User: What surface of the target, a bacterial UPF0033 domain-containing protein, does this nanobody cover?

Target: MKVDRELDLRGEVCPFTFVKSKLIIEQMNIGEVLKVILDYYPSVENVPKSMKEEYQEVLAVKQIGENLWEVYIRKAR

Starting nanobody: QVQLVESGGGLVQAGGSLRLSCAASGRIYPDLIIGWFRQAPGKERDIVAAILLSGGSIYYADSVKGRFTISRDNAKNTVYLQMNSLKPEDTAVYYCNATNLNSRFRRTPLSWGQGTQVTVSS

The predicted pose of the binder on its target:
């Protein structure tokens, strides 16, 4: 999957995980893909939820290790 | 790192307005985010609004959308929180903080100032 922007949020907790995700995707162009790296389990639910509330497209939520996830979001709006 | 000086709090009647200022100095990176948080007695510190200084992206908590406006003056490294239509529920100590988007190379510790009291009377 092509990734246009990467946001490494390891060590971050709510609300910074979803706040930072919102702040960066607003600056991206429609069709671009943001990859967000998380190591805080509650954010694995909250980041996709907050992106859907902003009418963005959540492409994937992948666990890539112990307490390590990647969330892929396409800028749709 | 980044030093923050908060000002503008006070006592106001419900329906009134206040403008808070957060002056930033020190090491200011392009990906700096300035956020406003508030804490009422016995409650956790909740985010109110945030602005990414490069590009000007803005976040508002649902409870303040349409009433509060965050803005910036990059020449002065100052962020403002214009608070309109204030309610007694907005009563809290307001803090600003600074963080950076890219935490890979540096965890920016959340540095809280002493805060500025906002009291909204009915």
């Amino acid at each position: 999957m092509k990734v246009d922007r990467e946001l490494d949020l390891r060590g971050e907790v709510c609300p910074f995980t979803f706040v930072k995700s919102k702040l960066i995707i607003e600056q991206m162009n429609i069709g671009e893909v943001l990859k967000v790296i998380l190591d805080y389990y509650p954010s694995v639910e909250n980041v996709p939820k907050s992106m859907k509330e902003e009418y963005q497209e959540v492409l994937a939520v992948k666990q890539i290790g112990e307490n390590l996830w990647e969330v892929y979001i396409r800028k749709a709006r | 790192q980044v030093q923050l000086v908060e000002s503008g709090g006070g006592l106001v009647q419900a329906g009134g307005s206040l403008r808070l200022s957060c002056a930033a100095s020190g090491r200011i990176y392009p990906d700096l985010i300035i956020g406003w948080f508030r804490q009422a007695p016995g409650k956790e510190r909740d985010i109110v609004a945030a602005i990414l200084l490069s590009g000007g992206s803005i976040y508002y908590a649902d409870s303040v959308k349409g009433r509060f406006t965050i803005s910036r003056d990059n020449a002065k490294n100052t962020v403002y929180l214009q608070m309109n239509s204030l309610k007694p529920e907005d009563t809290a100590v307001y803090y600003c903080n600074a963080t950076n988007l890219n935490s890979r190379f540096r965890r920016t510790p959340l540095s809280w100032g002493q805060g500025t009291q906002v009291t909204v009377s009915s």

Advisor: It covers a helical face running from target Pro15 to Gln27 and reaches a neighboring strand at Leu7 and Asp8. The binder uses its CDR loops and some framework residues. Numbering is sequential along each chain, not an antibody scheme. All structures and binding outcomes here are computed predictions, not measurements.

User: Binder Arg107, in CDR3, has no steady target contact. True or false: p.Arg107Lys weakens binding.

Advisor: False; predicted binding barely shifts. Lysine also makes no steady contact, although binder Thr99 loses a hydrogen bond to target Lys20. Swapping positive side chains here seems to matter little, and the parent sequence, the best design so far, stays.

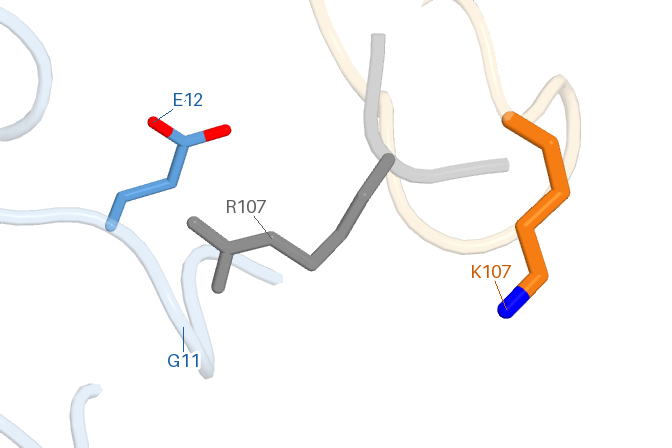
The p.Arg107Lys site with target Gly11 and Glu12, showing the old side chain in gray, the new one in orange and target residues in blue. In every panel, a dashed line is a polar contact in that particular model; the text counts only contacts that most of the models share.

User: Binder Ile33 in CDR1 rests on target Lys20 and Leu23, Ile58 in CDR2 bonds through its backbone to Glu26, and Ser103 in CDR3 grazes Glu12. Is p.Ile33Val/p.Ile58Thr/p.Ser103Asn likely to hurt?

Advisor: No, it is predicted to help, and this becomes the parent sequence. Val33 keeps Leu23, while Thr58 makes only glancing contacts. Asn103 pairs backbones with target Asp8 and hydrogen-bonds to Glu12 and the Arg10 backbone. Binder Arg104 gains a salt bridge to Glu6 and escapes the like charge of Arg10. Anchoring CDR3 plausibly helps, but no mutation is tested alone.

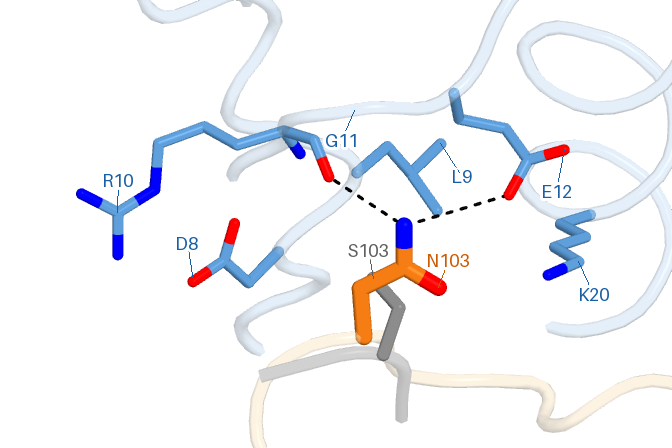
The p.Ser103Asn site with target Asp8, Arg10 and Glu12.

User: Binder Thr99 touches target Phe16 and hydrogen-bonds to Lys20, Leu101 lies against Leu7, Lys20 and Ile24, and Asn103 holds those new bonds. Does p.Thr99Gln/p.Leu101Phe/p.Asn103Tyr improve on the parent sequence?

Advisor: No, it is a large predicted step backward. Gln99 loses the hydrogen bond, Phe101 keeps leucine's neighbors and adds a backbone bond to Lys20, and Tyr103 only brushes Lys20. Losing the polar anchors may be the cost.

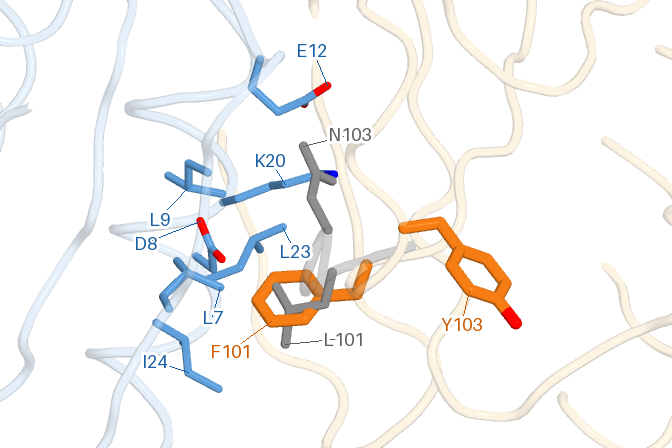
The p.Leu101Phe/p.Asn103Tyr sites with target Leu7, Asp8, Lys20 and Ile24.

User: Binder Ser54 makes a backbone hydrogen bond to target Gln27, which Gly55 skims. Arg104 touches Asp8 and forms a salt bridge with Glu6. Is the binder improved by p.Ser54Val/p.Gly55Ile/p.Arg104Ser?

Advisor: It appears not; predicted binding worsens. Val54 loses its contact, Ile55 leans on Gln27, and Ser104 trades the salt bridge for a hydrogen bond to Asp8. Binder Ile47 and Leu52 also lose Val19 and Leu23, respectively, suggesting a looser fit on the helix.

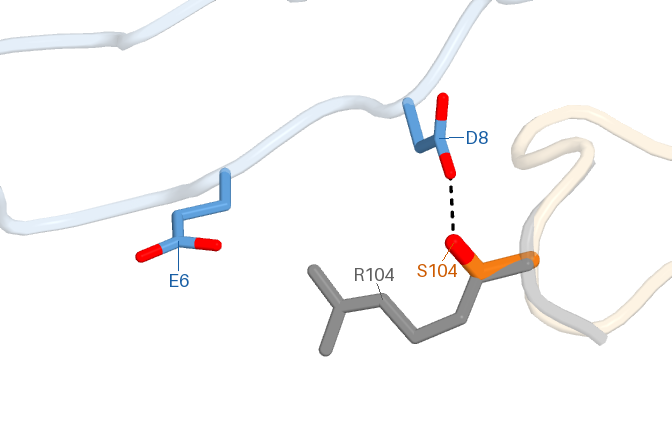
The p.Arg104Ser site with target Glu6 and Asp8.

User: Binder Thr99 sits against target Phe16 and hydrogen-bonds to Lys20. True or false: p.Thr99Ile weakens binding.

Advisor: True, the predicted loss is large. Ile99 hardly reaches Lys20, and CDR2 contacts with Gln27 shift. Isoleucine is branched like threonine but lacks its hydroxyl, so this position probably needs a polar partner for the lysine.

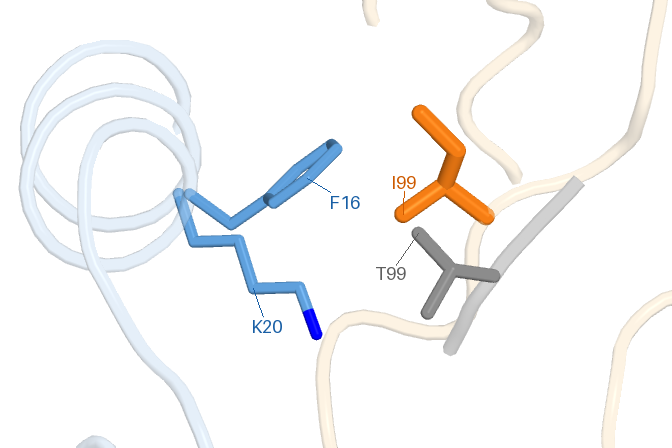
The p.Thr99Ile site with target Phe16 and Lys20.

User: Binder Ser57 hydrogen-bonds to target Gln27 and the Leu23 backbone. Leu101 contacts Leu7, Lys20 and Ile24, while Asn102 touches Leu7 and bonds to the Glu6 and Asp8 backbones. Would p.Ser57Tyr/p.Leu101Gln/p.Asn102Glu hurt?

Advisor: Yes, it is predicted to hurt badly. Tyr57 lies against Glu26 and Gln27 without serine's bonds, and Gln101 keeps only Ile24. Glu102 gains a salt bridge to Arg5 but drops the backbone bonds. One charge pair apparently cannot offset those losses.

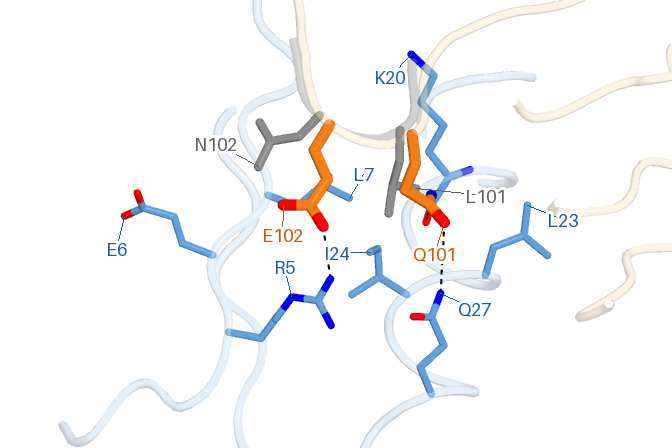
The p.Leu101Gln/p.Asn102Glu sites with target Arg5, Leu7 and Ile24.

User: Binder Ser54 and Asn100 bond through their backbones to target Gln27 and Lys20, respectively, and Thr58 grazes the helix. Is p.Ser54Asp/p.Thr58Gln/p.Asn100Arg an improvement?

Advisor: No, it is predicted to be on par, so the parent sequence stays. Both bonds survive, Gln58 adds a backbone bond to Glu26, and binder Arg104 loses its salt bridge. Backbone contacts may explain the tolerance for different side chains.

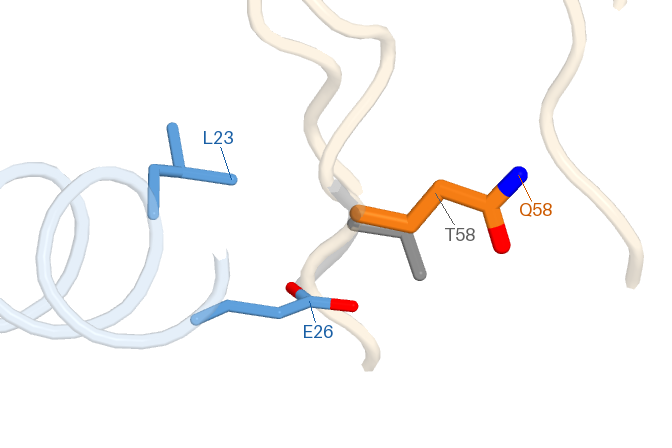
The p.Thr58Gln site with target Leu23 and Glu26.

User: Binder Ser57 bonds to target Leu23 and Gln27, Tyr59 covers Phe18, Val19 and Lys22, and Asn102 bonds to the strand. Does p.Ser57Gly/p.Tyr59His/p.Asn102Arg improve the binder?

Advisor: It appears not; modelled binding worsens. His59 keeps its neighbors and adds a hydrogen bond to Lys22, but Gly57 loses serine's bonds, and Arg102 sits near target Arg5. Both the missing hydroxyl and charge repulsion could contribute.

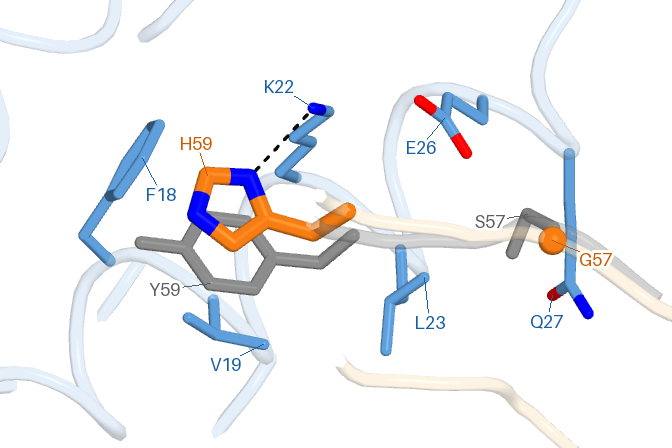
The p.Ser57Gly/p.Tyr59His sites with target Phe18, Val19, Lys22 and Leu23.

User: Binder Asn102 touches target Leu7 and bonds to the Glu6 and Asp8 backbones. True or false: p.Asn102Asp weakens binding.

Advisor: False; predicted binding is about the same, and the mutation is not kept. Asp102 retains Leu7 and the Asp8 backbone bond but loses the Glu6 bond. Its similar shape may suffice, despite the like charge on Asp8.

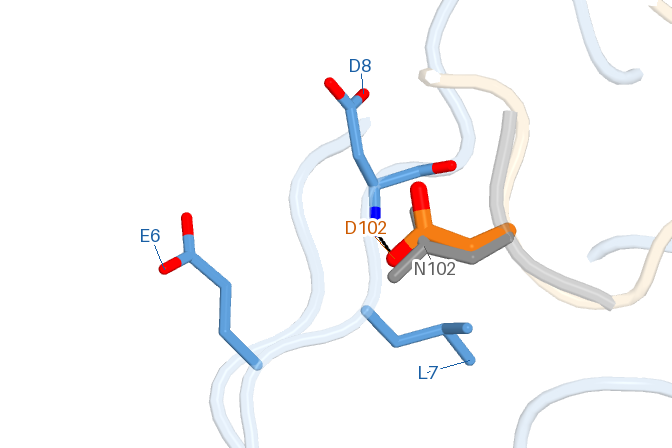
The p.Asn102Asp site with target Glu6, Leu7 and Asp8.

User: Binder Gly56 skims target Gln27, Asn100 makes a backbone bond to Lys20, and Asn103 bonds to Asp8, Arg10 and Glu12. Is p.Gly56Phe/p.Asn100His/p.Asn103Tyr likely to hurt?

Advisor: Yes, the prediction is worse. Phe56 adds little contact, and His100 keeps the backbone bond. Tyr103 still pairs with Asp8 but loses the bonds to Arg10 and Glu12, perhaps because a bulky ring suits this polar loop poorly.

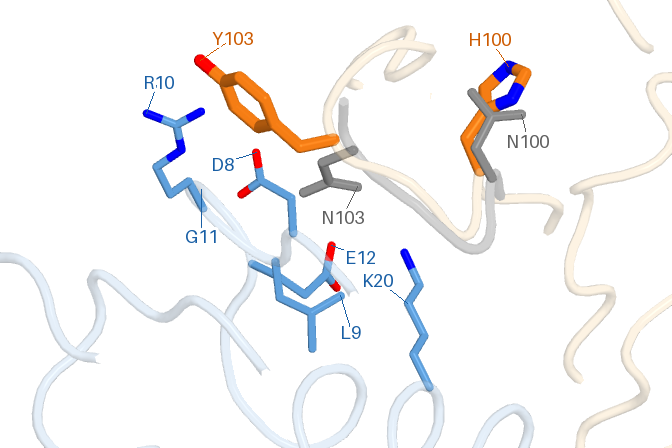
The p.Asn100His/p.Asn103Tyr sites with target Asp8, Arg10, Glu12 and Lys20.

User: Binder Leu101 nestles against target Leu7, Lys20 and Ile24. Is p.Leu101Ile an improvement over the parent sequence?

Advisor: Yes, it is a predicted improvement and is carried forward. Ile101 exchanges Leu7 for Leu23, while binder Asn103 gains a hydrogen bond to Lys20 and Arg104 loses its salt bridge. Branching closer to the backbone may fit the hydrophobic patch on the helix better.

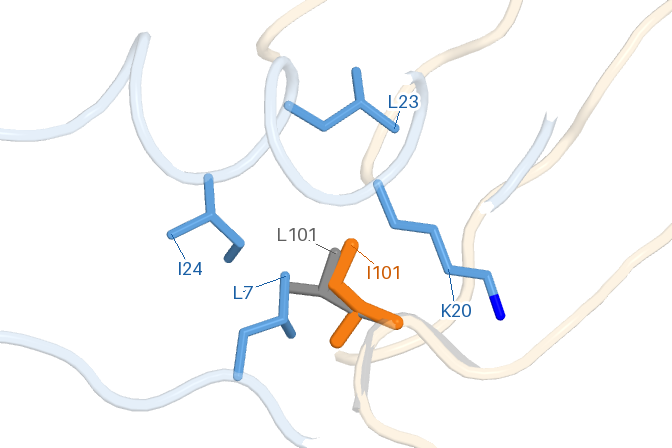
The p.Leu101Ile site with target Leu7, Lys20, Leu23 and Ile24.

User: Binder Thr99 still touches target Phe16 and hydrogen-bonds to Lys20. Is the binder improved by p.Thr99Asp?

Advisor: It appears so in the prediction, making this the new parent sequence. Asp99 gives up Phe16 but forms a salt bridge with Lys20. That pairing probably outweighs the nearby negative charge of Glu12 and the loss of its bond to binder Asn103.

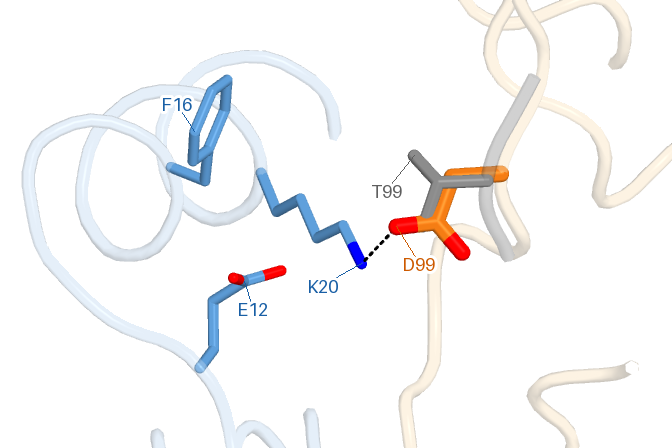
The p.Thr99Asp site with target Glu12, Phe16 and Lys20.

User: Binder Ser54 and Asn100 keep their backbone bonds to target Gln27 and Lys20, and Ile101 contacts Lys20, Leu23 and Ile24. True or false: p.Ser54Trp/p.Asn100Arg/p.Ile101Trp weakens binding.

Advisor: True, predicted binding is far weaker. Trp54 loses its bond, while Arg100 keeps its own. Trp101 contacts Arg5, Leu7 and Ile24, leaving Lys20 and Leu23. Since Arg100 appears in an earlier neutral trial, the bulky tryptophans are the likelier cause.

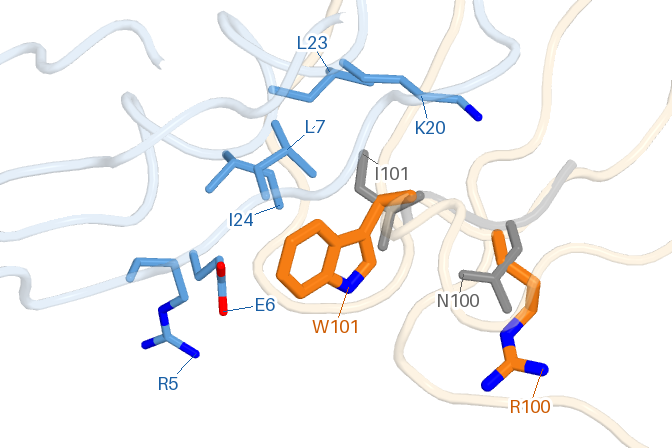
The p.Asn100Arg/p.Ile101Trp sites with target Arg5, Leu7, Lys20 and Ile24.

User: Binder Tyr59 spans target Phe18, Val19, Lys22 and Leu23. Arg104 touches Asp8, and Arg106 forms a salt bridge with Glu12, close to Lys20. Would p.Tyr59Asn/p.Arg104His/p.Arg106His hurt?

Advisor: Yes, it is expected to hurt. Asn59 keeps only Val19 and a hydrogen bond to Lys22, His104 grazes Asp8, and His106 has no steady contact. Reduced helix coverage and the lost salt bridge are both plausible causes.

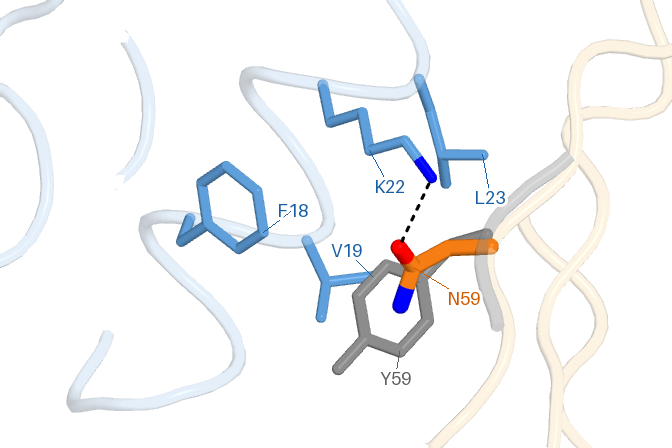
The p.Tyr59Asn site with target Phe18, Val19, Lys22 and Leu23.

User: Binder Ser57 bonds to target Leu23 and Gln27, Ile101 sits on the hydrophobic patch, and Asn103 bonds to Asp8, Arg10 and Lys20. Is p.Ser57Thr/p.Ile101Gln/p.Asn103Arg an improvement?

Advisor: No, it is predicted to be far worse. Thr57 loses the Gln27 bond, and Gln101 leaves Leu23 while bonding to the Lys20 backbone. Arg103 forms a salt bridge with Glu12 as binder Arg106 loses its own, and it brings positive charge near Lys20. The new bridge may thus bring no net gain to offset the poorer fit.

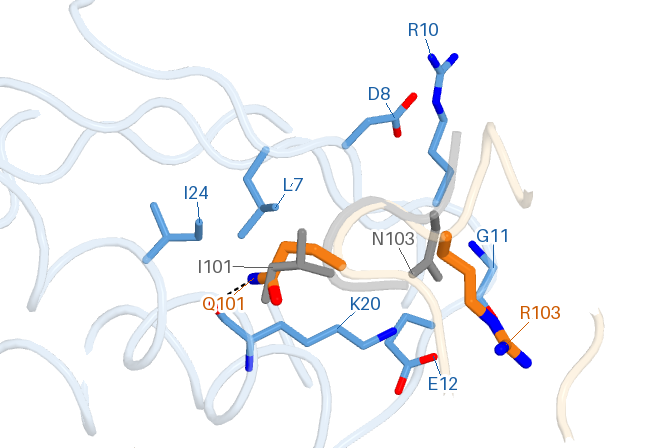
The p.Ile101Gln/p.Asn103Arg sites with target Asp8, Glu12, Lys20 and Ile24.

User: Binder Leu52, in CDR2, rests on target Leu23. Does p.Leu52Phe improve the binder?

Advisor: It appears not; predicted binding hardly changes, so leucine stays. Phe52 also reaches Ile24 and Gln27, but the contacts do not explain why that brings no gain.

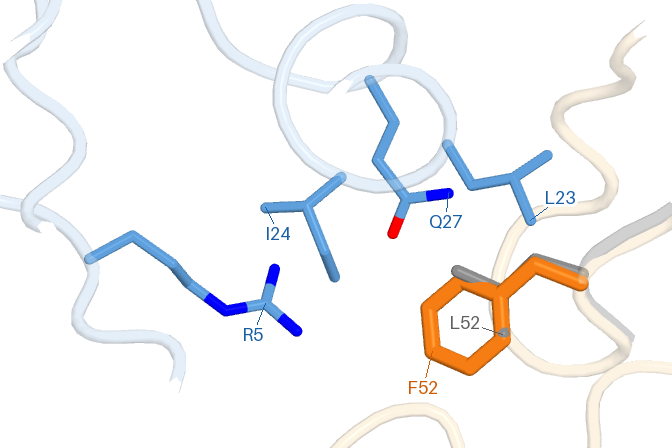
The p.Leu52Phe site with target Leu23, Ile24 and Gln27.

User: Which design is best overall?

Advisor: The best carries p.Ile33Val/p.Ile58Thr/p.Thr99Asp/p.Leu101Ile/p.Ser103Asn. It is predicted to bind far better than the start, with a confidently modelled interface.

Final nanobody: QVQLVESGGGLVQAGGSLRLSCAASGRIYPDLVIGWFRQAPGKERDIVAAILLSGGSTYYADSVKGRFTISRDNAKNTVYLQMNSLKPEDTAVYYCNADNINNRFRRTPLSWGQGTQVTVSS

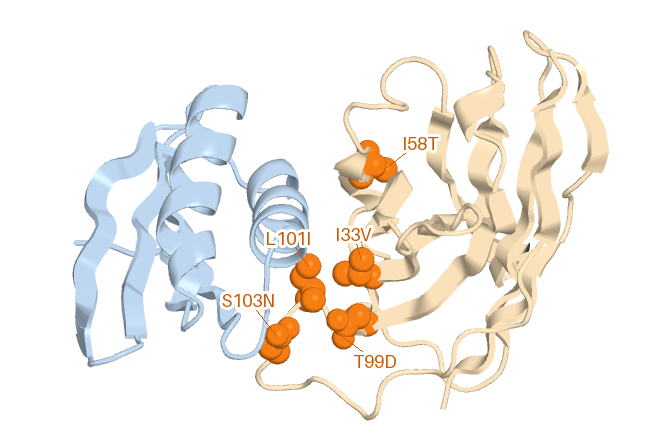
The final complex, with the target in pale blue, the binder in pale orange and side chains that differ from the start as orange spheres.

User: What does this target want from a binder?

Advisor: The predictions favor an acidic partner for target Lys20 and compact hydrophobic packing on Leu23 and Ile24. Binder Asp99 and Ile101 supply these, each supported by a single mutation.

Combined trials suggest, less firmly, keeping a small hydroxyl at binder position 57, tyrosine at 59 over the helix, asparagine at 103 against the target's strand and loop, and arginine at 106 near Glu12. Binder Val33, Phe37, Ile47 and Leu52 complete the hydrophobic cover of target Phe16, Val19 and Leu23. Binder positions 52, 102 and 107 tolerate the conservative swaps tried alone.

The clearest thing to avoid is hydrophobic isoleucine at binder position 99. Aromatic rings or glutamine at 101, and tyrosine or arginine at 103, also fare poorly in the predictions, though always alongside other mutations.